# Side-chain replacements in a minibinder against acylphosphatase

The target was acylphosphatase from Caldisphaera.

Target sequence: MEICLKILVNGHVQGVGFRHFIWSNAKKLNLKGYAKNLPDGRVEVVASGLNDSINKLIDIIKNSYFDIEDIKVEQLYNCSFDDFRKF

Starting minibinder: DEEEDEEEEEEADRVIRYVVNTVREMTKIINERYDSRAAKKAALYALRRSGFRYLMNVYEATNNEFLLEYAIDFKADYKEYLERRFDDDDD

All structures and changes in binding described here were computed, and none was measured.

## 1. R84Q

Arg84, in the binder's third helix, grazed the target's Gln14, Asn37 and Pro39. Its replacement was predicted to be deleterious, and the starting design remained the current lead. The mutant could not be placed reliably, a result those faint contacts did little to explain.

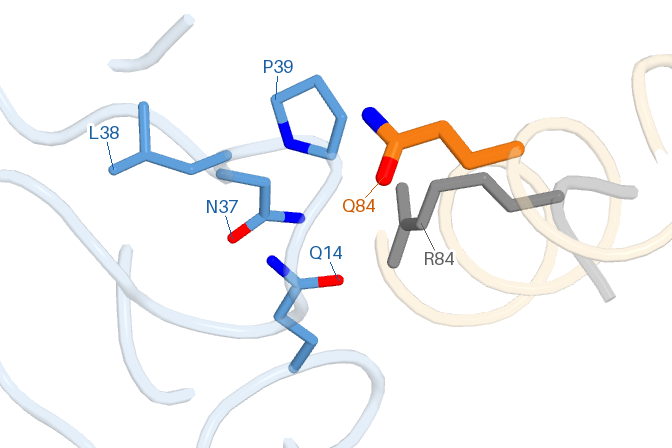
R84Q near target Gln14, Asn37 and Pro39, with the old side chain gray, the new one orange and target residues blue. In every panel, a dashed line is a polar contact in that particular model; only those that persist from model to model count as bonds in the text.

## 2. R24V

Arg24, in the binder's first helix, lay against the target's His12 and Asp67. With valine, predicted affinity was much higher, and this mutant became the current lead. Val24 kept the His12 contact and gave up Asp67. A compact nonpolar group probably fitted there at less cost than a long, flexible, charged one.

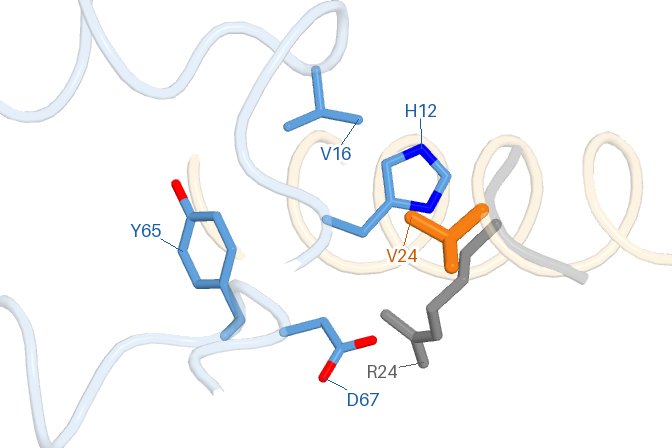
R24V with target His12 and Asp67.

## 3. D13Y and E69T

In the current lead, Asp13 brushed the target's Tyr65, and Glu69 its His20. The predicted effect of the pair was negative, so it was dropped. Both contacts stayed marginal, although binder Tyr81 now rested on target Gly15. The contacts offered no clear cause.

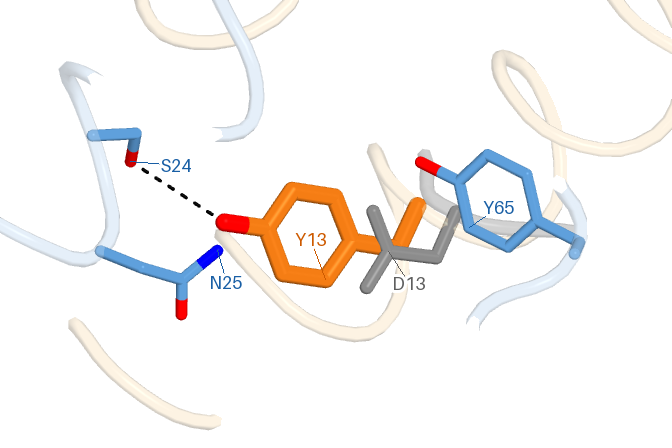
D13Y near target Ser24, Asn25 and Tyr65.

## 4. Y70F and E80H

In the third helix, Tyr70 leaned on target Val16 and hydrogen-bonded to its backbone, while Glu80 formed a salt bridge with Arg19 and a hydrogen bond with Asn37. The mutant was computed to be highly unfavorable, with no dependable binding mode. Losing either the hydroxyl or the negative charge could have been responsible.

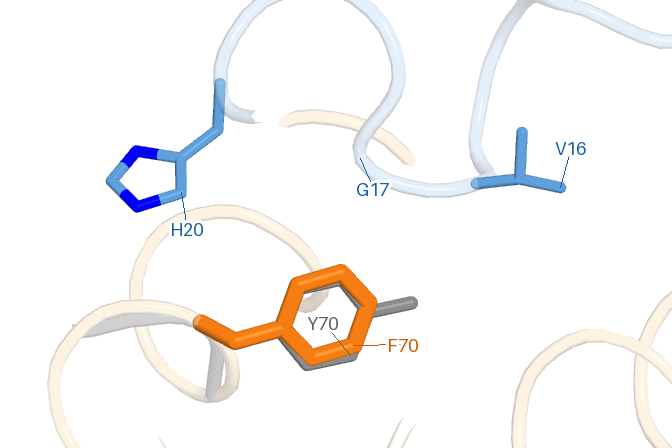
Y70F, overlaid on the earlier pose, with target Val16, Gly17 and His20.

## 5. E9W and D77M

Binder Glu9 paired with target Lys28. Asp77, in the third helix, hydrogen-bonded to the backbone of target Gly15 and Gly17 and to Asn37, and formed a salt bridge with Arg19. Predicted affinity was far lower, and the complex became uncertain. Neither nonpolar side chain could supply the old ionic interactions, but their effects were not separated.

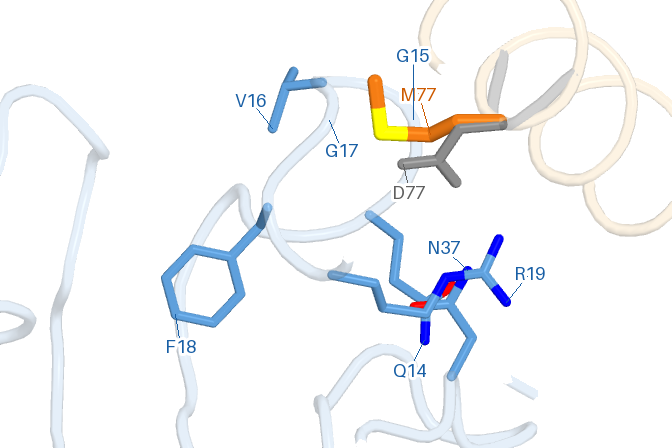
D77M, overlaid on the earlier pose, with target Gly15, Gly17, Arg19 and Asn37.

## 6. D77E

This replacement kept the charge facing the target's Gly15–Arg19 stretch and lengthened the side chain by one methylene. It was predicted to be severely deleterious, leaving no credible pose. Backbone amides can cradle an anion only at a particular distance and angle, so glutamate probably overreached the site.

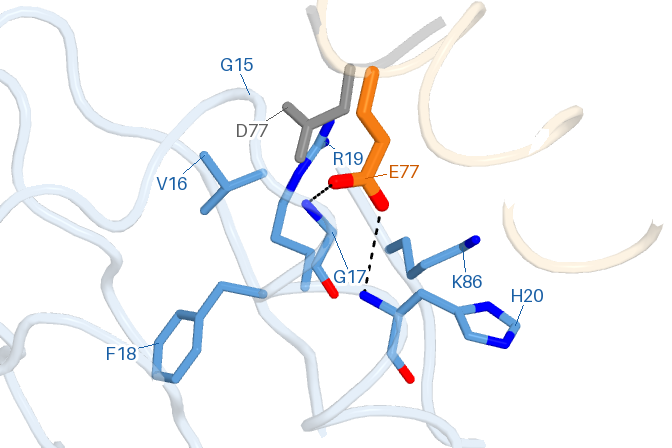
D77E with the target stretch from Gly15 to His20.

## 7. R17E, T22R, D73A and D91Q

Binder Arg17 rested on target Tyr65, and Asp73 lay against His20 while pairing with Lys86. Thr22 and the terminal Asp91 had no lasting target contacts. The mutant was predicted to bind more tightly and became the current lead.

Glu17 and Ala73 preserved the packing, though the salt bridge disappeared. Asp13 gained a hydrogen bond to target Tyr65, Tyr70 reached Gly17, and Asp77 added a hydrogen bond to the Val16 backbone. The helices may have seated better, but no single replacement could be credited.

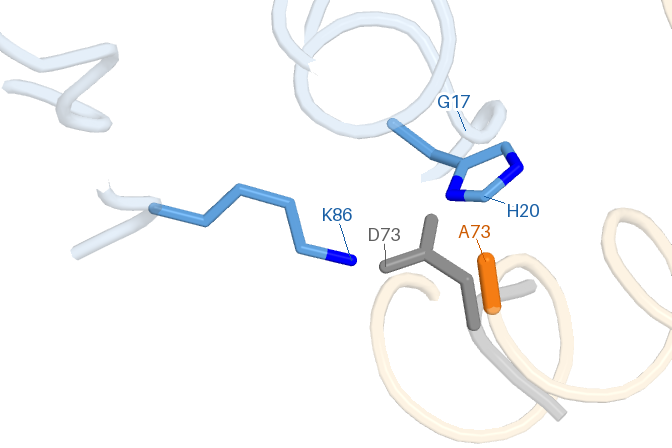
D73A with target Gly17, His20 and Lys86.

## 8. E17L

The newly introduced Glu17 lay against target Tyr65. With leucine, the predicted effect was strongly negative, and glutamate stayed. Leu17 still met the ring, but binder Asp13 lost its hydrogen bond to Tyr65 and Val20 lost its packing there. The branched side chain may have disturbed how its neighbors met the tyrosine.

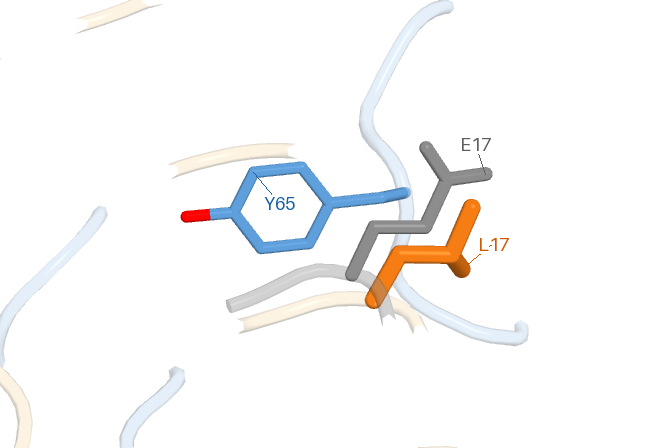
E17L with target Tyr65.

## 9. I16K, A73G, D77N and Y81L

Binder Ile16 touched target Tyr65, Ala73 touched His20, Asp77 gripped the Gly15–Arg19 stretch, and Tyr81 skimmed Gly15. This mutant was predicted to bind much more weakly and had no well-defined position. Neutralizing Asp77 was a plausible cause, though glycine could also have loosened the helix.

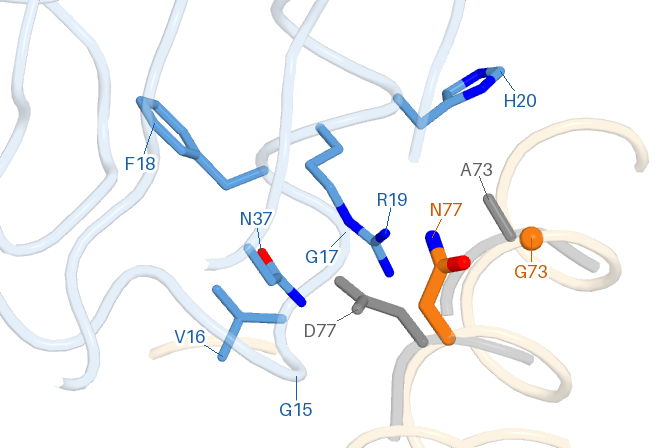
D77N and A73G, overlaid on the earlier pose, with the target stretch from Gly15 to His20.

## 10. E69A

Glu69, in the third helix, made only glancing contact with target His20. Alanine was predicted to be neutral and was not adopted. Its contact was equally faint, suggesting that the carboxylate had contributed little.

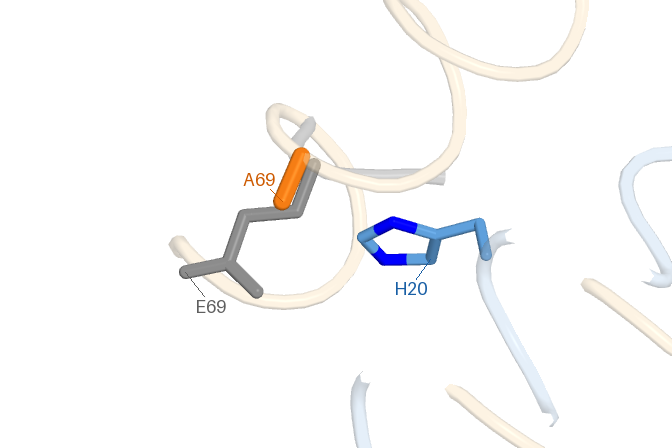
E69A with target His20.

## 11. D89L

Asp89, in the binder's C-terminal tail, had no persistent contact with the target. Predicted affinity was essentially unchanged, and the current lead stood. Leucine also stayed clear of the target, which probably explained the indifference.

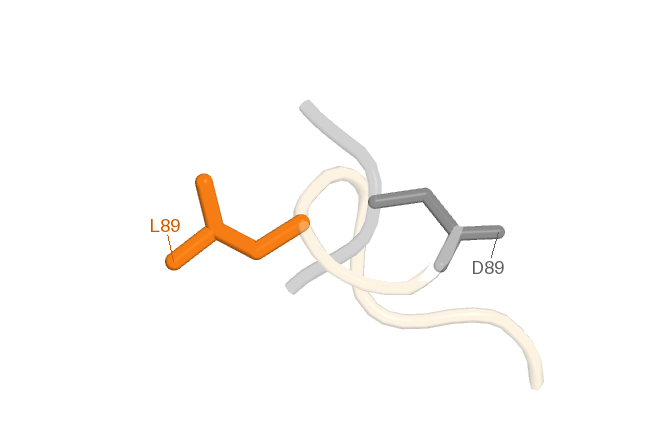
D89L, with no target residue close enough to be drawn.

## 12. F74M and D77S

Binder Phe74 grazed target Gly15 and Val16, beside the backbone held by Asp77. The pair was computed to be very unfavorable, and no trustworthy complex emerged. Short, uncharged serine seemed unlikely to span both the backbone and Arg19, although the lost aromatic ring may also have mattered.

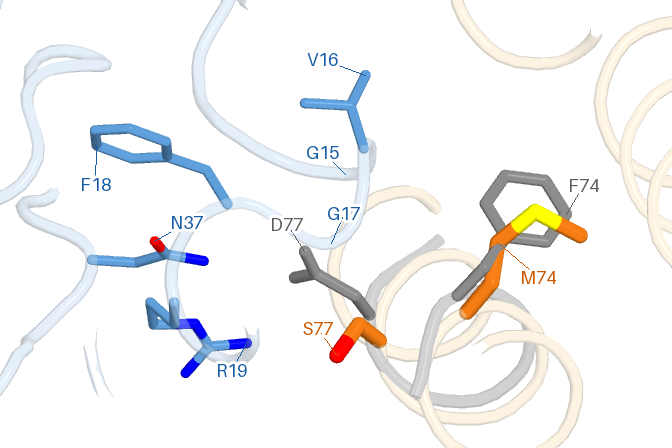
D77S and F74M, overlaid on the earlier pose, with target Gly15, Val16 and Arg19.

## 13. Y45E and Y78H

Tyr45, in the second helix, made no steady target contact, whereas Tyr78, in the third, covered target Gly15. The pair was predicted to be beneficial and became the current lead. His78 still covered Gly15, and binder Tyr81 joined it. The smaller ring perhaps allowed a closer approach, but an indirect contribution from Glu45 could not be excluded.

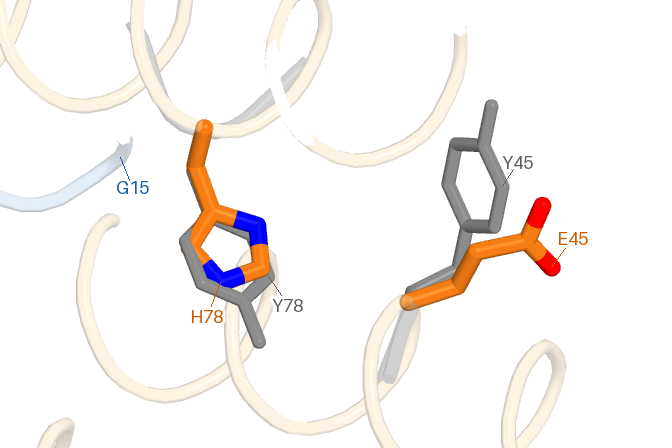
Y78H and Y45E, with target Gly15.

## 14. E17M and E69S

Binder Glu17 rested on target Tyr65, and Glu69 scarcely reached His20. Predicted affinity was lower, and the mutant was set aside. Met17 kept the packing and Ser69 even gained a hydrogen bond to His20, so the contacts did not explain the decline. Together with E17L, it hinted that position 17 preferred a polar tip.

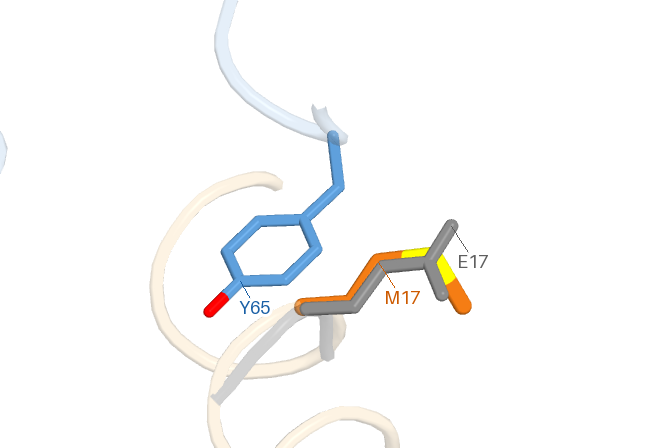
E17M with target Tyr65.

## 15. D13Q, F74W, E80I and R84S

Binder Asp13 hydrogen-bonded to target Tyr65, Phe74 lay on Val16, Glu80 paired with Arg19, and Arg84 rested on Pro39. The predicted effect was sharply negative, with no reliable docking arrangement. Crowding by tryptophan or loss of the salt bridge could have contributed, but neither was tested alone.

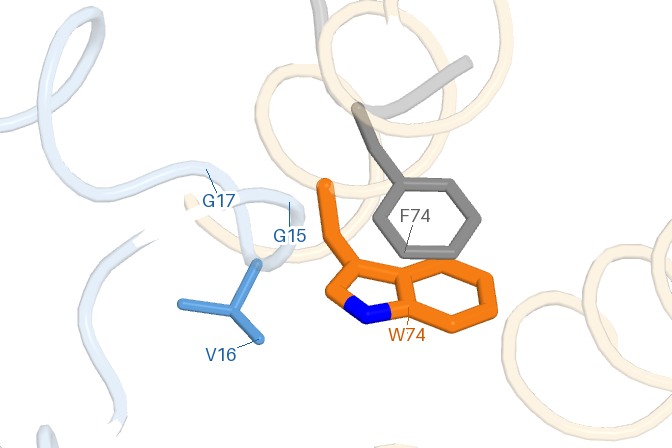
F74W with target Gly15, Val16 and Gly17.

## 16. E17D, E69I, A73T and Y81M

Binder Glu17 contacted target Tyr65, Ala73 and more faintly Glu69 met His20, and Tyr81 covered Gly15. The combination was predicted to be highly deleterious, and its placement was uncertain. Aspartate shortened the reach toward Tyr65, and β-branched residues may have strained the third helix, but the cause remained unresolved.

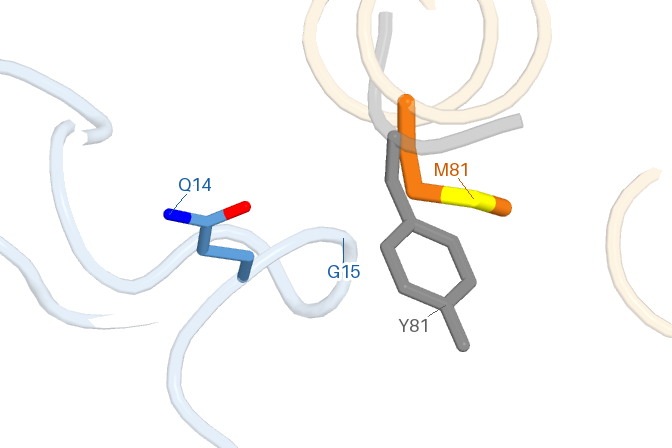
Y81M, overlaid on the earlier pose, with target Gln14 and Gly15.

## 17. A73V, F74E, D77N and H78E

Binder Ala73, Phe74 and His78 lay on target His20, Val16 and Gly15, respectively, surrounding the hydrogen bonds and salt bridge of Asp77. The mutant was predicted to bind far more weakly and found no convincing pose. It probably suffered from removing a well-placed charge while putting new ones where rings had packed.

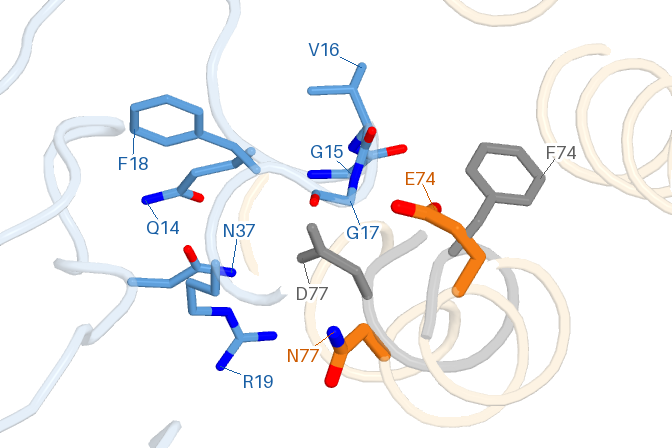
D77N and F74E, overlaid on the earlier pose, with target Gly15, Val16, Gly17 and Arg19.

## 18. R84Q

This replacement was revisited in the current lead, where Arg84 now rested on target Pro39. It was computed to be unfavorable, and arginine was retained. Gln84 left Pro39 and only brushed Gln14, suggesting that arginine's longer reach was useful at this edge.

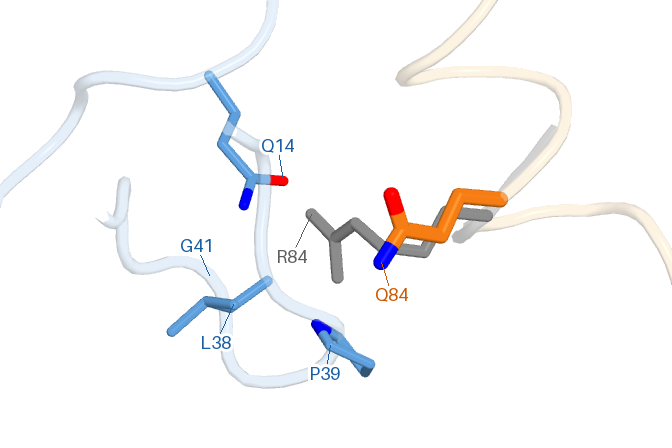
R84Q with target Gln14, Leu38 and Pro39.

## 19. V23A

Val23, in the first helix, lightly touched target Val16. With alanine, predicted affinity was lower, so valine stayed. The faint contact persisted and explained little; the lost methyl groups may have supported packing within the binder.

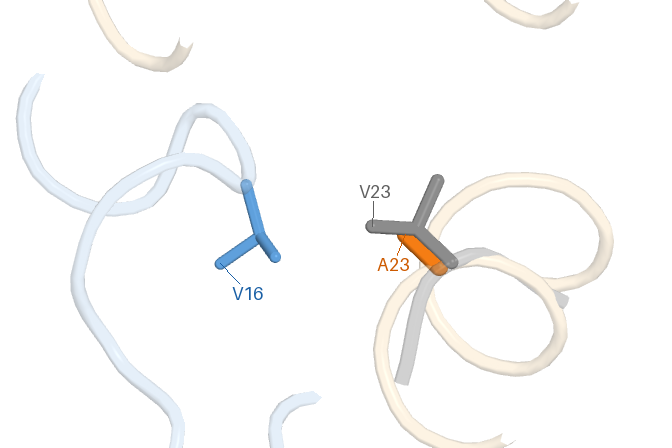
V23A with target Val16.

## What the predictions favored

The best design was mutant 13, which carried R17E, T22R, R24V, Y45E, D73A, Y78H and D91Q. It had a confidently modelled interface and was predicted to bind much more tightly than the starting design.

Final sequence: DEEEDEEEEEEADRVIEYVVNRVVEMTKIINERYDSRAAKKAALEALRRSGFRYLMNVYEATNNEFLLEYAIAFKADHKEYLERRFDDDDQ

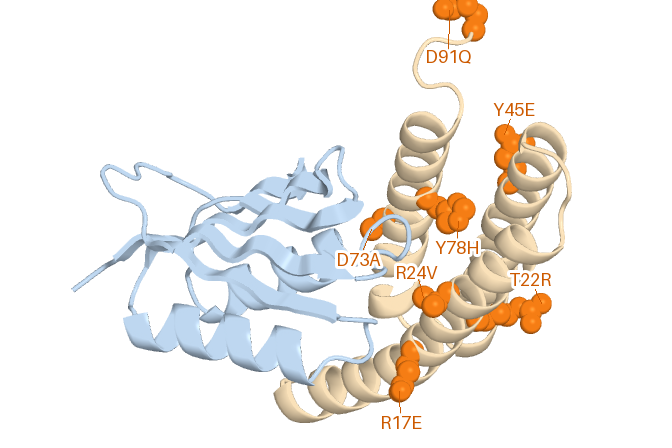
The final complex, with the target pale blue, the binder pale orange and side chains that differ from the start as orange spheres.

Above all, the predictions favored aspartate at binder position 77, holding the backbone of target Gly15, Val16 and Gly17 and pairing with Arg19. Every mutant that altered it fared far worse, even with glutamate alone. Around it, the favored design placed rings at 70, 74, 78 and 81 against that backbone stretch, alanine at 73 against His20, an acid at 80 beside Arg19, and a long arginine at 84 on Pro39. Apart from Arg84, these surrounding residues were tested only in combinations.

On the first helix, the predictions favored compact valine at 24 against target His12, and valine over alanine at 23. Target Tyr65 was met by nonpolar Ile16 and Val20 together with polar Asp13 and Glu17, while Glu9 paired with Lys28.

The changes to avoid were lengthening or neutralizing Asp77, making position 17 hydrophobic, shortening Arg84, and stripping several polar contacts at once. Alanine at 69 and leucine at 89 were tolerated but brought no predicted gain.